# Interface mutations in a minibinder against a Nudix hydrolase domain-containing protein

The target is a Nudix hydrolase domain-containing protein from the Patescibacteria group.

Target sequence: MEEKINNRPAIGVATVVVKNKKILIGRDTRKGKDVYGVPGGHWENGESLKECAVREVKEESGIKCDNIKLISVYDFYREDKQKNYVTIGMKADYQSGELKNLKEEGRLEWDWYSVDEALKLNLFPADKILIKRYSSGVIFE

Starting binder sequence: SDKLLKKVYRTFRKSGNDYKAPKLVIYYVLSYYYKQEGNKKKAKKYKKKVEELLKEFEEDDDDSDSDDDDDYEDDDDDFFFH

Here is the predicted structure of the unmutated complex.
């Protein structure tokens, strides 16, 4: 049996943040092609699922959100990485703060999109699934 | 609770490619979801499923409790947006 260096399954939290019927979407230009997505990241040991969602939204976008509700979970196996992944999707309401669109060498440009506009973007695959579930209300599948 | 969640997290992280392991997280999340929705029967059902599945993965917890500090970073082409 061969040794595998980074074979730890991963859990992530991604959050649809809603303001005035629009959702928060970021644009990442760092890889030479725009990819869009919602705030999110890996779930860290010692935090609740809601705490993870709030933390990732604040860290990446600069805003505070509340009324966190779980709306999605799905799993997938990455053949190229030989890893199990589980993505937990949340819905949250915008509470306060201004979008943080500056500072980093990588470019994350956050703005508010309707669901229809968001679904036309080159979305991260996991985030596309989440946005569709937010729109339809189906949490599992 | 925080204790069940920690156990689910650690067990899943150590499960390698086991095809049943994602169900640990999914069942926990379904229990959480139904508690959120006020459905106590289904919340309890899925919590029981988590506990039963944990037993299938359970080697002695003392053996598994040590190293949860491994480098966890994924490649840039992962499914998580920043």
């Amino acid at each position: 049996m061969e040794e595998k260096i980074n074979n730890r399954p991963a859990i992530g939290v991604a959050t649809v943040v809603v303001k005035n019927k629009k959702i928060l979407i970021g644009r990442d230009t760092r890889k030479g092609k725009d990819v869009y997505g919602v705030p999110g990241g890996h779930w860290e040991n010692g935090e609740s699922l809601k705490e993870c969602a709030v933390r990732e939204v604040k860290e990446e976008s600069g805003i505070k959100c509340d009324n966190i509700k779980l709306i999605s979970v799905y799993d997938f196996y990455r053949e190229d990485k030989q890893k199990n992944y589980v993505t937990i999707g949340m819905k949250a309401d915008y509470q306060s703060g201004e979008l943080k669109n500056l500072k980093e060498e990588g470019r994350l440009e956050w703005d508010w999109y309707s669901v229809d506009e968001a679904l036309k973007l080159n979305l991260f695959p996991a985030d596309k699934i989440l946005i569709k579930r937010y729109s339809s209300g189906v949490i599992f599948e | 609770s925080d204790k069940l969640l920690k156990k689910v997290y650690r067990t899943f992280r150590k499960s390698g490619n086991d095809y049943k392991a994602p169900k640990l997280v999914i069942y926990y999340v379904l229990s959480y979801y139904y508690k959120q929705e006020g459905n106590k029967k289904k919340a309890k059902k899925y919590k029981k499923k988590v506990e039963e599945l944990l037993k299938e993965f359970e080697e002695d917890d003392d053996d598994s409790d040590s190293d949860d500090d491994d480098d966890y970073e994924d490649d840039d082409d992962d499914f998580f947006f920043h």

All structures and binding effects described here are predictions, as none of the binders has been made or assayed.

## The first two helices and the C-terminal tail

For P22G/Y72W, predicted binding is far lower than for the starting design, which remains the parent sequence. In the parent, P22 in helix 2 rests against target D75 and N84, and Y72 in the tail against target H42. The variant cannot be placed reliably. Glycine may loosen the helix and tryptophan may crowd its site, but the effects are not separable.

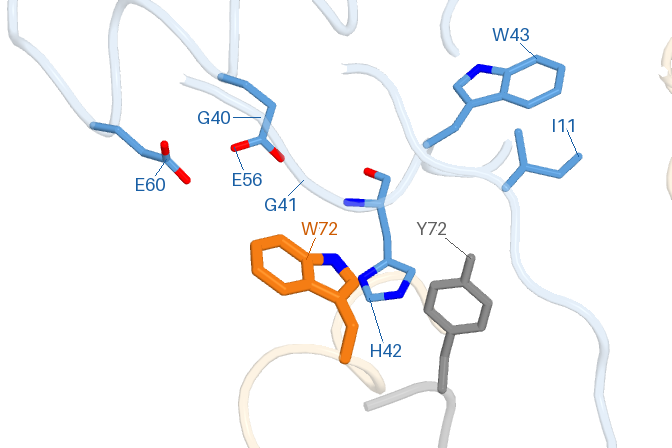
Y72W overlaid on the parent pose near target H42 and W43, with the old side chain in gray, the new in orange and target residues in blue. Throughout, dashed lines are the polar contacts of just the one model drawn; only those that persist from model to model count as bonds in the text.

The F12W/F81W variant is modelled as a worse binder than the parent sequence. In helix 1, W12 retains target P9, N84 and V86 but exchanges A10 and I11 for Y85. F81 nestles among target residues including Y36, W110 and F124, whereas W81 only grazes F124. The binder shifts, suggesting that one or both larger rings fit poorly.

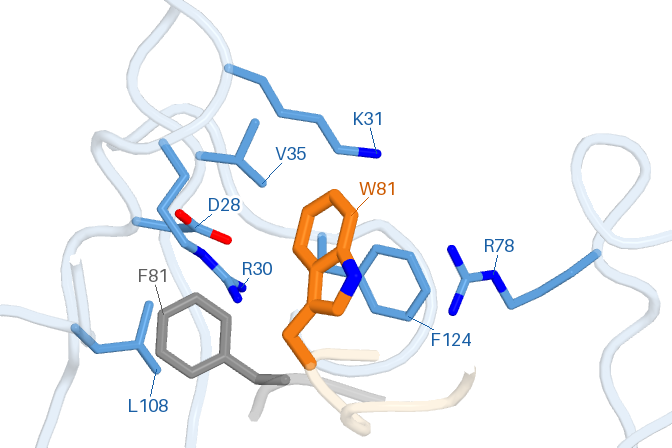
F81W with target D28, V35, L108 and F124.

Given Y9F/Y32R/F80L/H82N, the binder is expected to bind much worse. Y32 lies against target L49, K50 and L70, a largely nonpolar surface where arginine finds no lasting partner. In the altered pose, residue 9 moves from target N45 to I11, residue 80 leaves target H42 for the Y36 region, and residue 82 loses target E60 and L108.

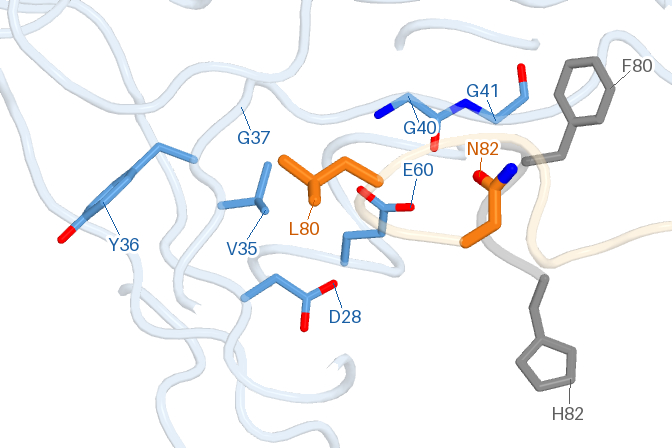
F80L/H82N near target D28, Y36 and E60, with the parent overlaid on the new pose.

With P22Q/D68F/D70Y/Y72R, computed affinity worsens greatly, and no dependable binding mode emerges. D70 has no persistent contact to lose, but D68F removes a salt bridge to target R8, and the side chains meeting target D75, N84 and H42 are again replaced. Any of these losses could contribute.

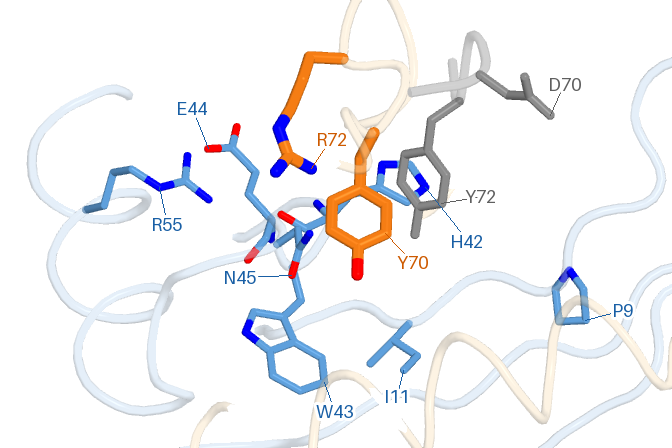
D70Y/Y72R overlaid on the parent pose near target H42, W43 and E44.

## The interhelical loop and the acidic stretch

Once D18A/D76E is in the sequence, predicted affinity is lower. The backbone of loop residue D18 hydrogen-bonds to target N84, which A18 scarcely reaches, and neighboring N17 loses target Y77. Residue 76 holds no steady contact in either form. A disturbed loop is therefore the likelier explanation, although D18A is not examined alone.

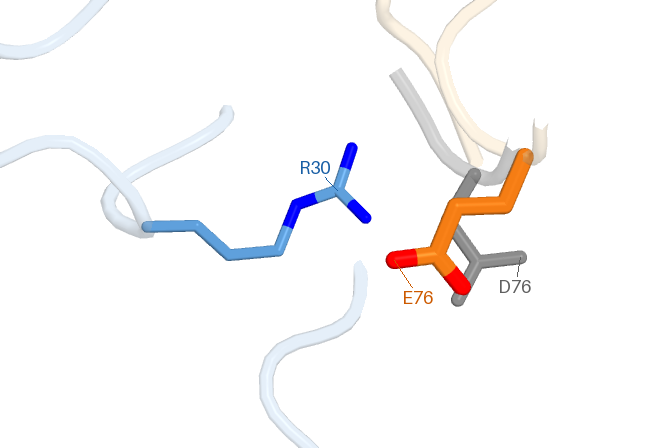
D76E near target R30, with the parent overlaid on the new pose.

The modelled grip of Y9D/Y33F/D74H/F80R neither tightens nor loosens appreciably, and the parent sequence is retained. F33 preserves contact with target L70 and I139, and H74 preserves the hydrogen bond to target H42. As the pose shifts, residue 9 moves from target N45 to I11 and W43. R80 gives up packing against target G12, G41 and H42 for a salt bridge to E60 and a hydrogen bond to the V38 backbone, which may offset losses in the binder's interhelical loop.

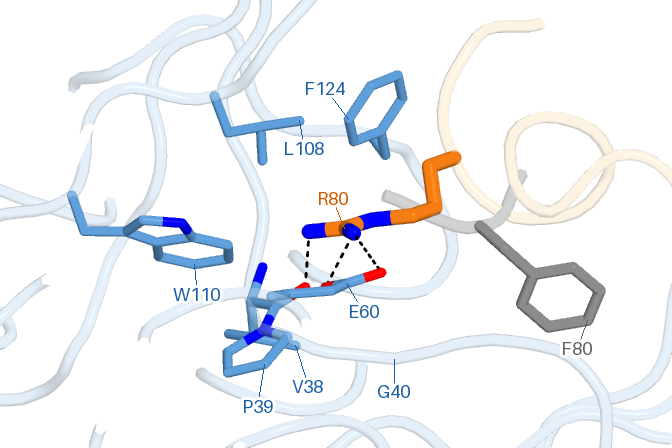
F80R with target V38, E60 and F124.

For F12I/G16N/Q36M/F80W, predicted binding is much lower, with no trustworthy pose. The mutations remove the F12 ring from target P9, I11 and V86, and the Q36 amide that bonds to the target L70 backbone. They also enlarge G16, whose backbone bonds to target N84, and F80, which lies against target G12 and G41. Lost contacts and crowding are both plausible causes.

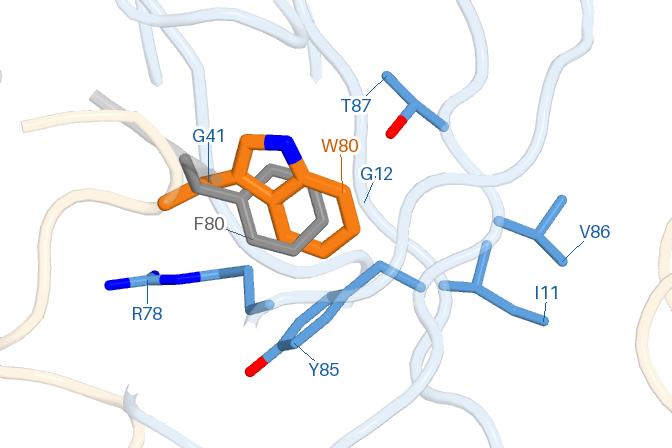
F80W with target G12, G41, Y85 and T87.

The G16L/D78W variant looks, by prediction, like a far worse binder than the parent sequence, and its placement is uncertain. Tryptophan cannot reproduce the salt bridges from D78 to target R78 and K81. Leucine may also disfavor the loop geometry that lets G16 hydrogen-bond to target N84.

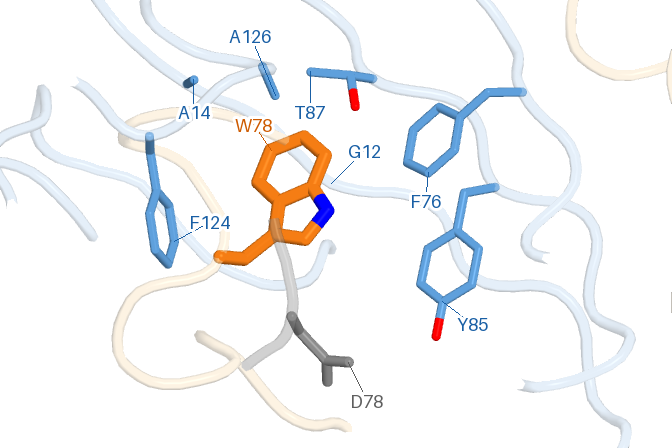
D78W overlaid on the parent pose near target F76, Y85 and F124.

## The helical face against the target strands

Given Y9F/R13Y/Y32R/F80E, the binder is expected to bind worse. In a shifted pose, F9 reaches target I11 and W43 instead of N45, and Y13 packs against target R8 without the like-charge pairing of R13. However, R32 abandons target L49, K50 and L70, and E80 abandons G12, G41 and H42. Neither finds a new partner, which may outweigh any gain in helix 1.

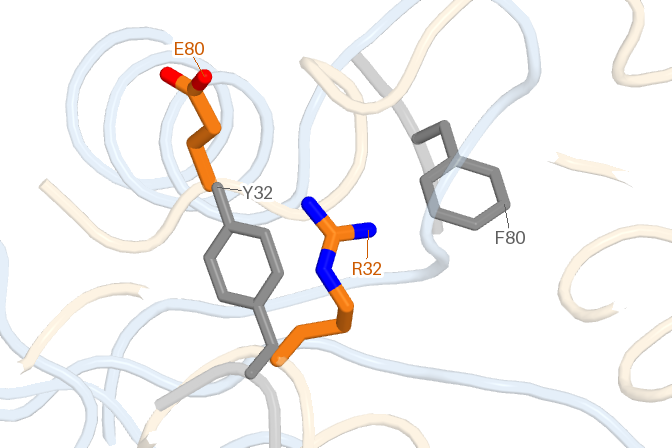
Y32R/F80E with the parent overlaid on the new pose and no target residue near enough to draw.

With V29A/H82Q, computed affinity improves, and this variant becomes the parent sequence. V29 touches target L70, V73 and I88, while A29 touches only V73. Residue 82 moves from target E60 and L108 to F124. The binder resettles, bringing L5 to target L49, K6 to N45 and Y33 to F140, at the cost of loop hydrogen bonds to target N84. A smaller residue 29 may let helix 2 seat better, though H82Q could also contribute.

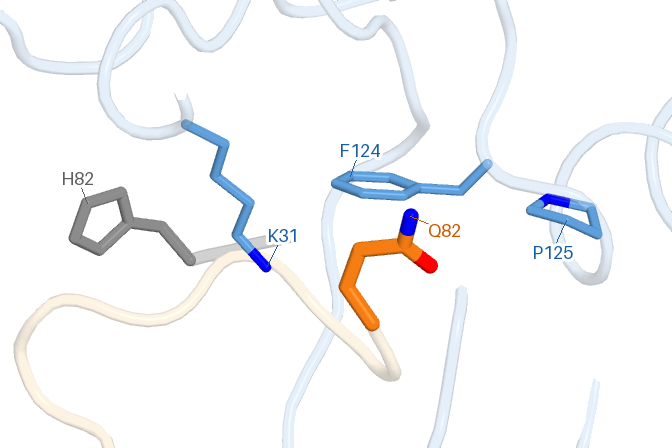
H82Q near target K31, F124 and P125, with the previous parent overlaid on the new pose.

Once F12K/V25Y/D68E/E73Q is added to this parent, predicted affinity is far lower, and no reliable complex results. F12 and V25 both cover target I11 and V86, a hydrophobic patch probably ill suited to a charged lysine or a bulky tyrosine. The other mutations seem milder: D68E keeps the charge that pairs with target R8, and E73 only brushes target K4 and I5.

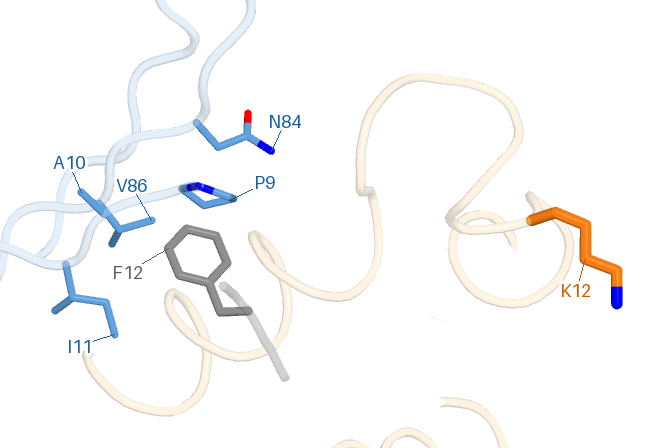
F12K overlaid on the parent pose near target P9, A10, I11, N84 and V86.

The modelled grip of L5Q/F12H/Y28R/F79H loosens sharply, leaving the pose undefined. Polar groups replace three nonpolar side chains: L5 against target W43 and L49, F12 against the I11 patch, and F79 against L108. Y28 makes only marginal contact with target L49. Weaker hydrophobic packing is a reasonable inference for the set.

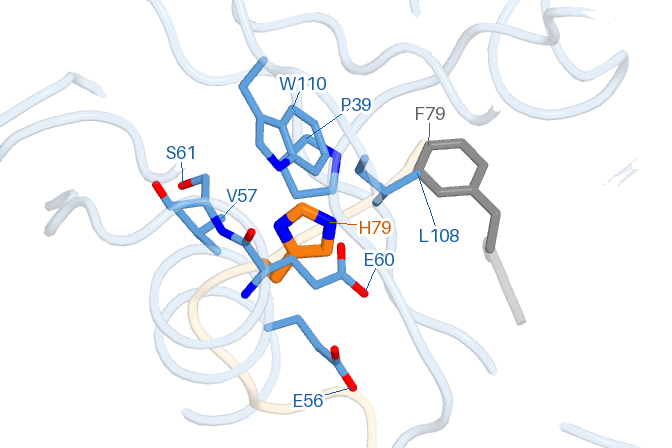
F79H overlaid on the parent pose near target E60, L108 and W110.

For L5F/R13E/E73D/F81L, predicted binding is far lower, and the binder has no well-defined position. L5F adds bulk beside target W43 and L49, E73D shortens a peripheral side chain, and F81L removes a ring that now lies against target I11, H42 and Y85. R13E might be expected to relieve repulsion from target R8, but any benefit is hidden. The parent's contacts do not identify the cause.

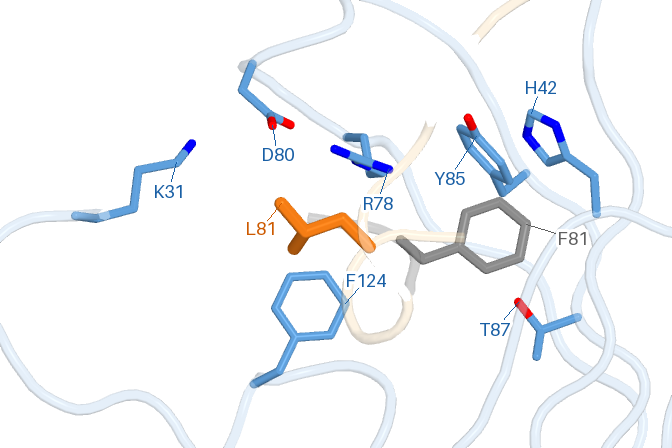
F81L with target H42, Y85, T87 and F124.

## The surface around target W43, L49 and L70

The K6R/Y9F/I26H/Q36E variant is modelled as a better binder and becomes the parent sequence. H26 keeps target V73 and turns a packing contact with D75 into a hydrogen bond. E36 trades a hydrogen bond to the target L70 backbone for a salt bridge to K50. With a shift in pose, F9 adds target L49 to I11 and W43, while R6 only skims target N45, where K6 had packed. Better polar pairing along helix 2 may contribute, but no mutation is isolated, and Y9F also appears in variants predicted to bind worse.

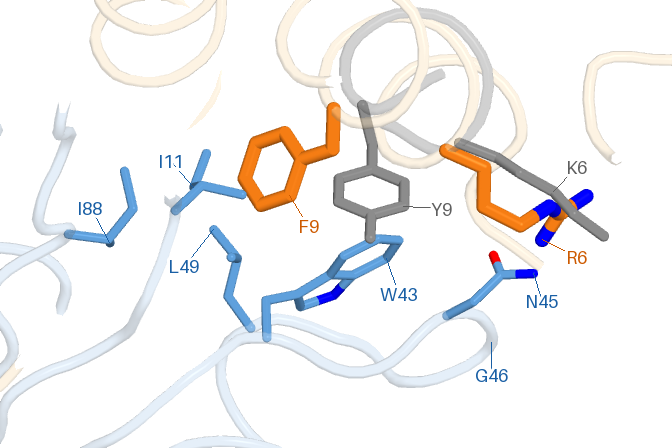
K6R/Y9F with target I11, W43, N45 and L49.

Given L5Q/Y32R, this parent is expected to bind much worse. L5 sits against target W43, S48 and L49, whereas Q5 makes only glancing contact with the target loop from W43 to E47. Residue 32 leaves target L49 and L70 for W43, and F9 also loses target L49 as the binder moves. Uncovering this leucine plausibly underlies the decline.

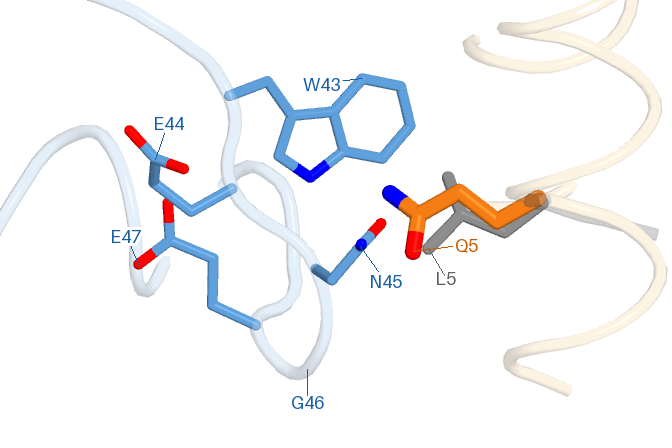
L5Q near target W43 through E47, with the parent overlaid on the new pose.

With A29V/Y33F, computed affinity worsens greatly. V29 regains target I88, and residue 33 moves from target F140 to L70, but L5 and F9 both lose target L49. Y33F was earlier part of a neutral variant and V29A part of an improved one, which suggests, without proving, that extra bulk at position 29 disturbs the seating of both helices.

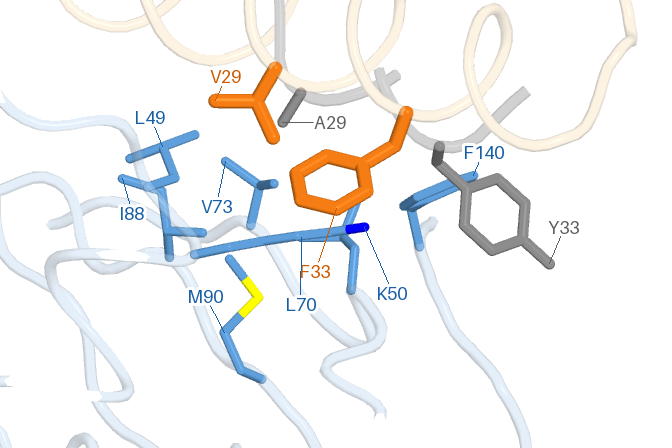
A29V/Y33F with target L49, L70, V73, I88 and F140.

## The complete interface

The best design carries K6R/Y9F/I26H/V29A/Q36E/H82Q. It is predicted to bind far better than the starting design, through a confidently modelled interface.

Final binder sequence: SDKLLRKVFRTFRKSGNDYKAPKLVHYYALSYYYKEEGNKKKAKKYKKKVEELLKEFEEDDDDSDSDDDDDYEDDDDDFFFQ

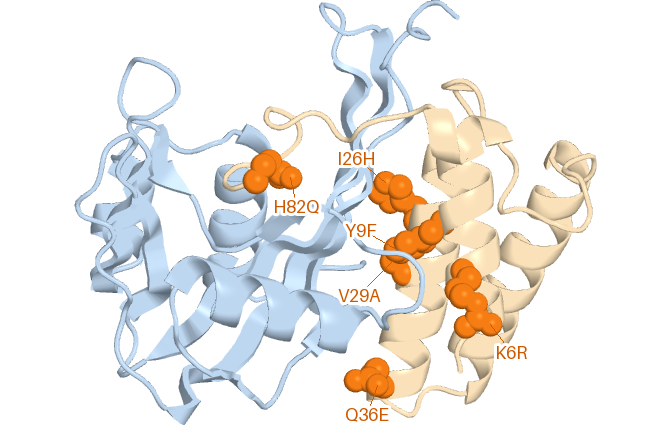
The final complex, with the target in pale blue, the binder in pale orange and side chains that differ from the start as orange spheres.

The predictions favor a hydrophobic face spanning two helices, although every preference is inferred from combined mutations. Binder L5 and F9 cover target W43 and L49, F12 and V25 cover target I11 and V86, and Y32 spans target L49 and L70. Opposite target V73, alanine at position 29 is favored over valine despite touching less of the target.

Around this core, the models favor matched polar partners: binder H26 with target D75, E36 with target K50, and N17 and D18 with target N84. The tail supplies aspartates for target R8, K31, K81 and K83, and phenylalanines for surfaces near target H42, L108 and F124. Its pairings vary between poses and are less certain.

The predictions argue against replacing F12, G16 or P22, or placing glutamine at position 5 or arginine at position 32, since every variant containing such a mutation is computed to bind worse than its parent.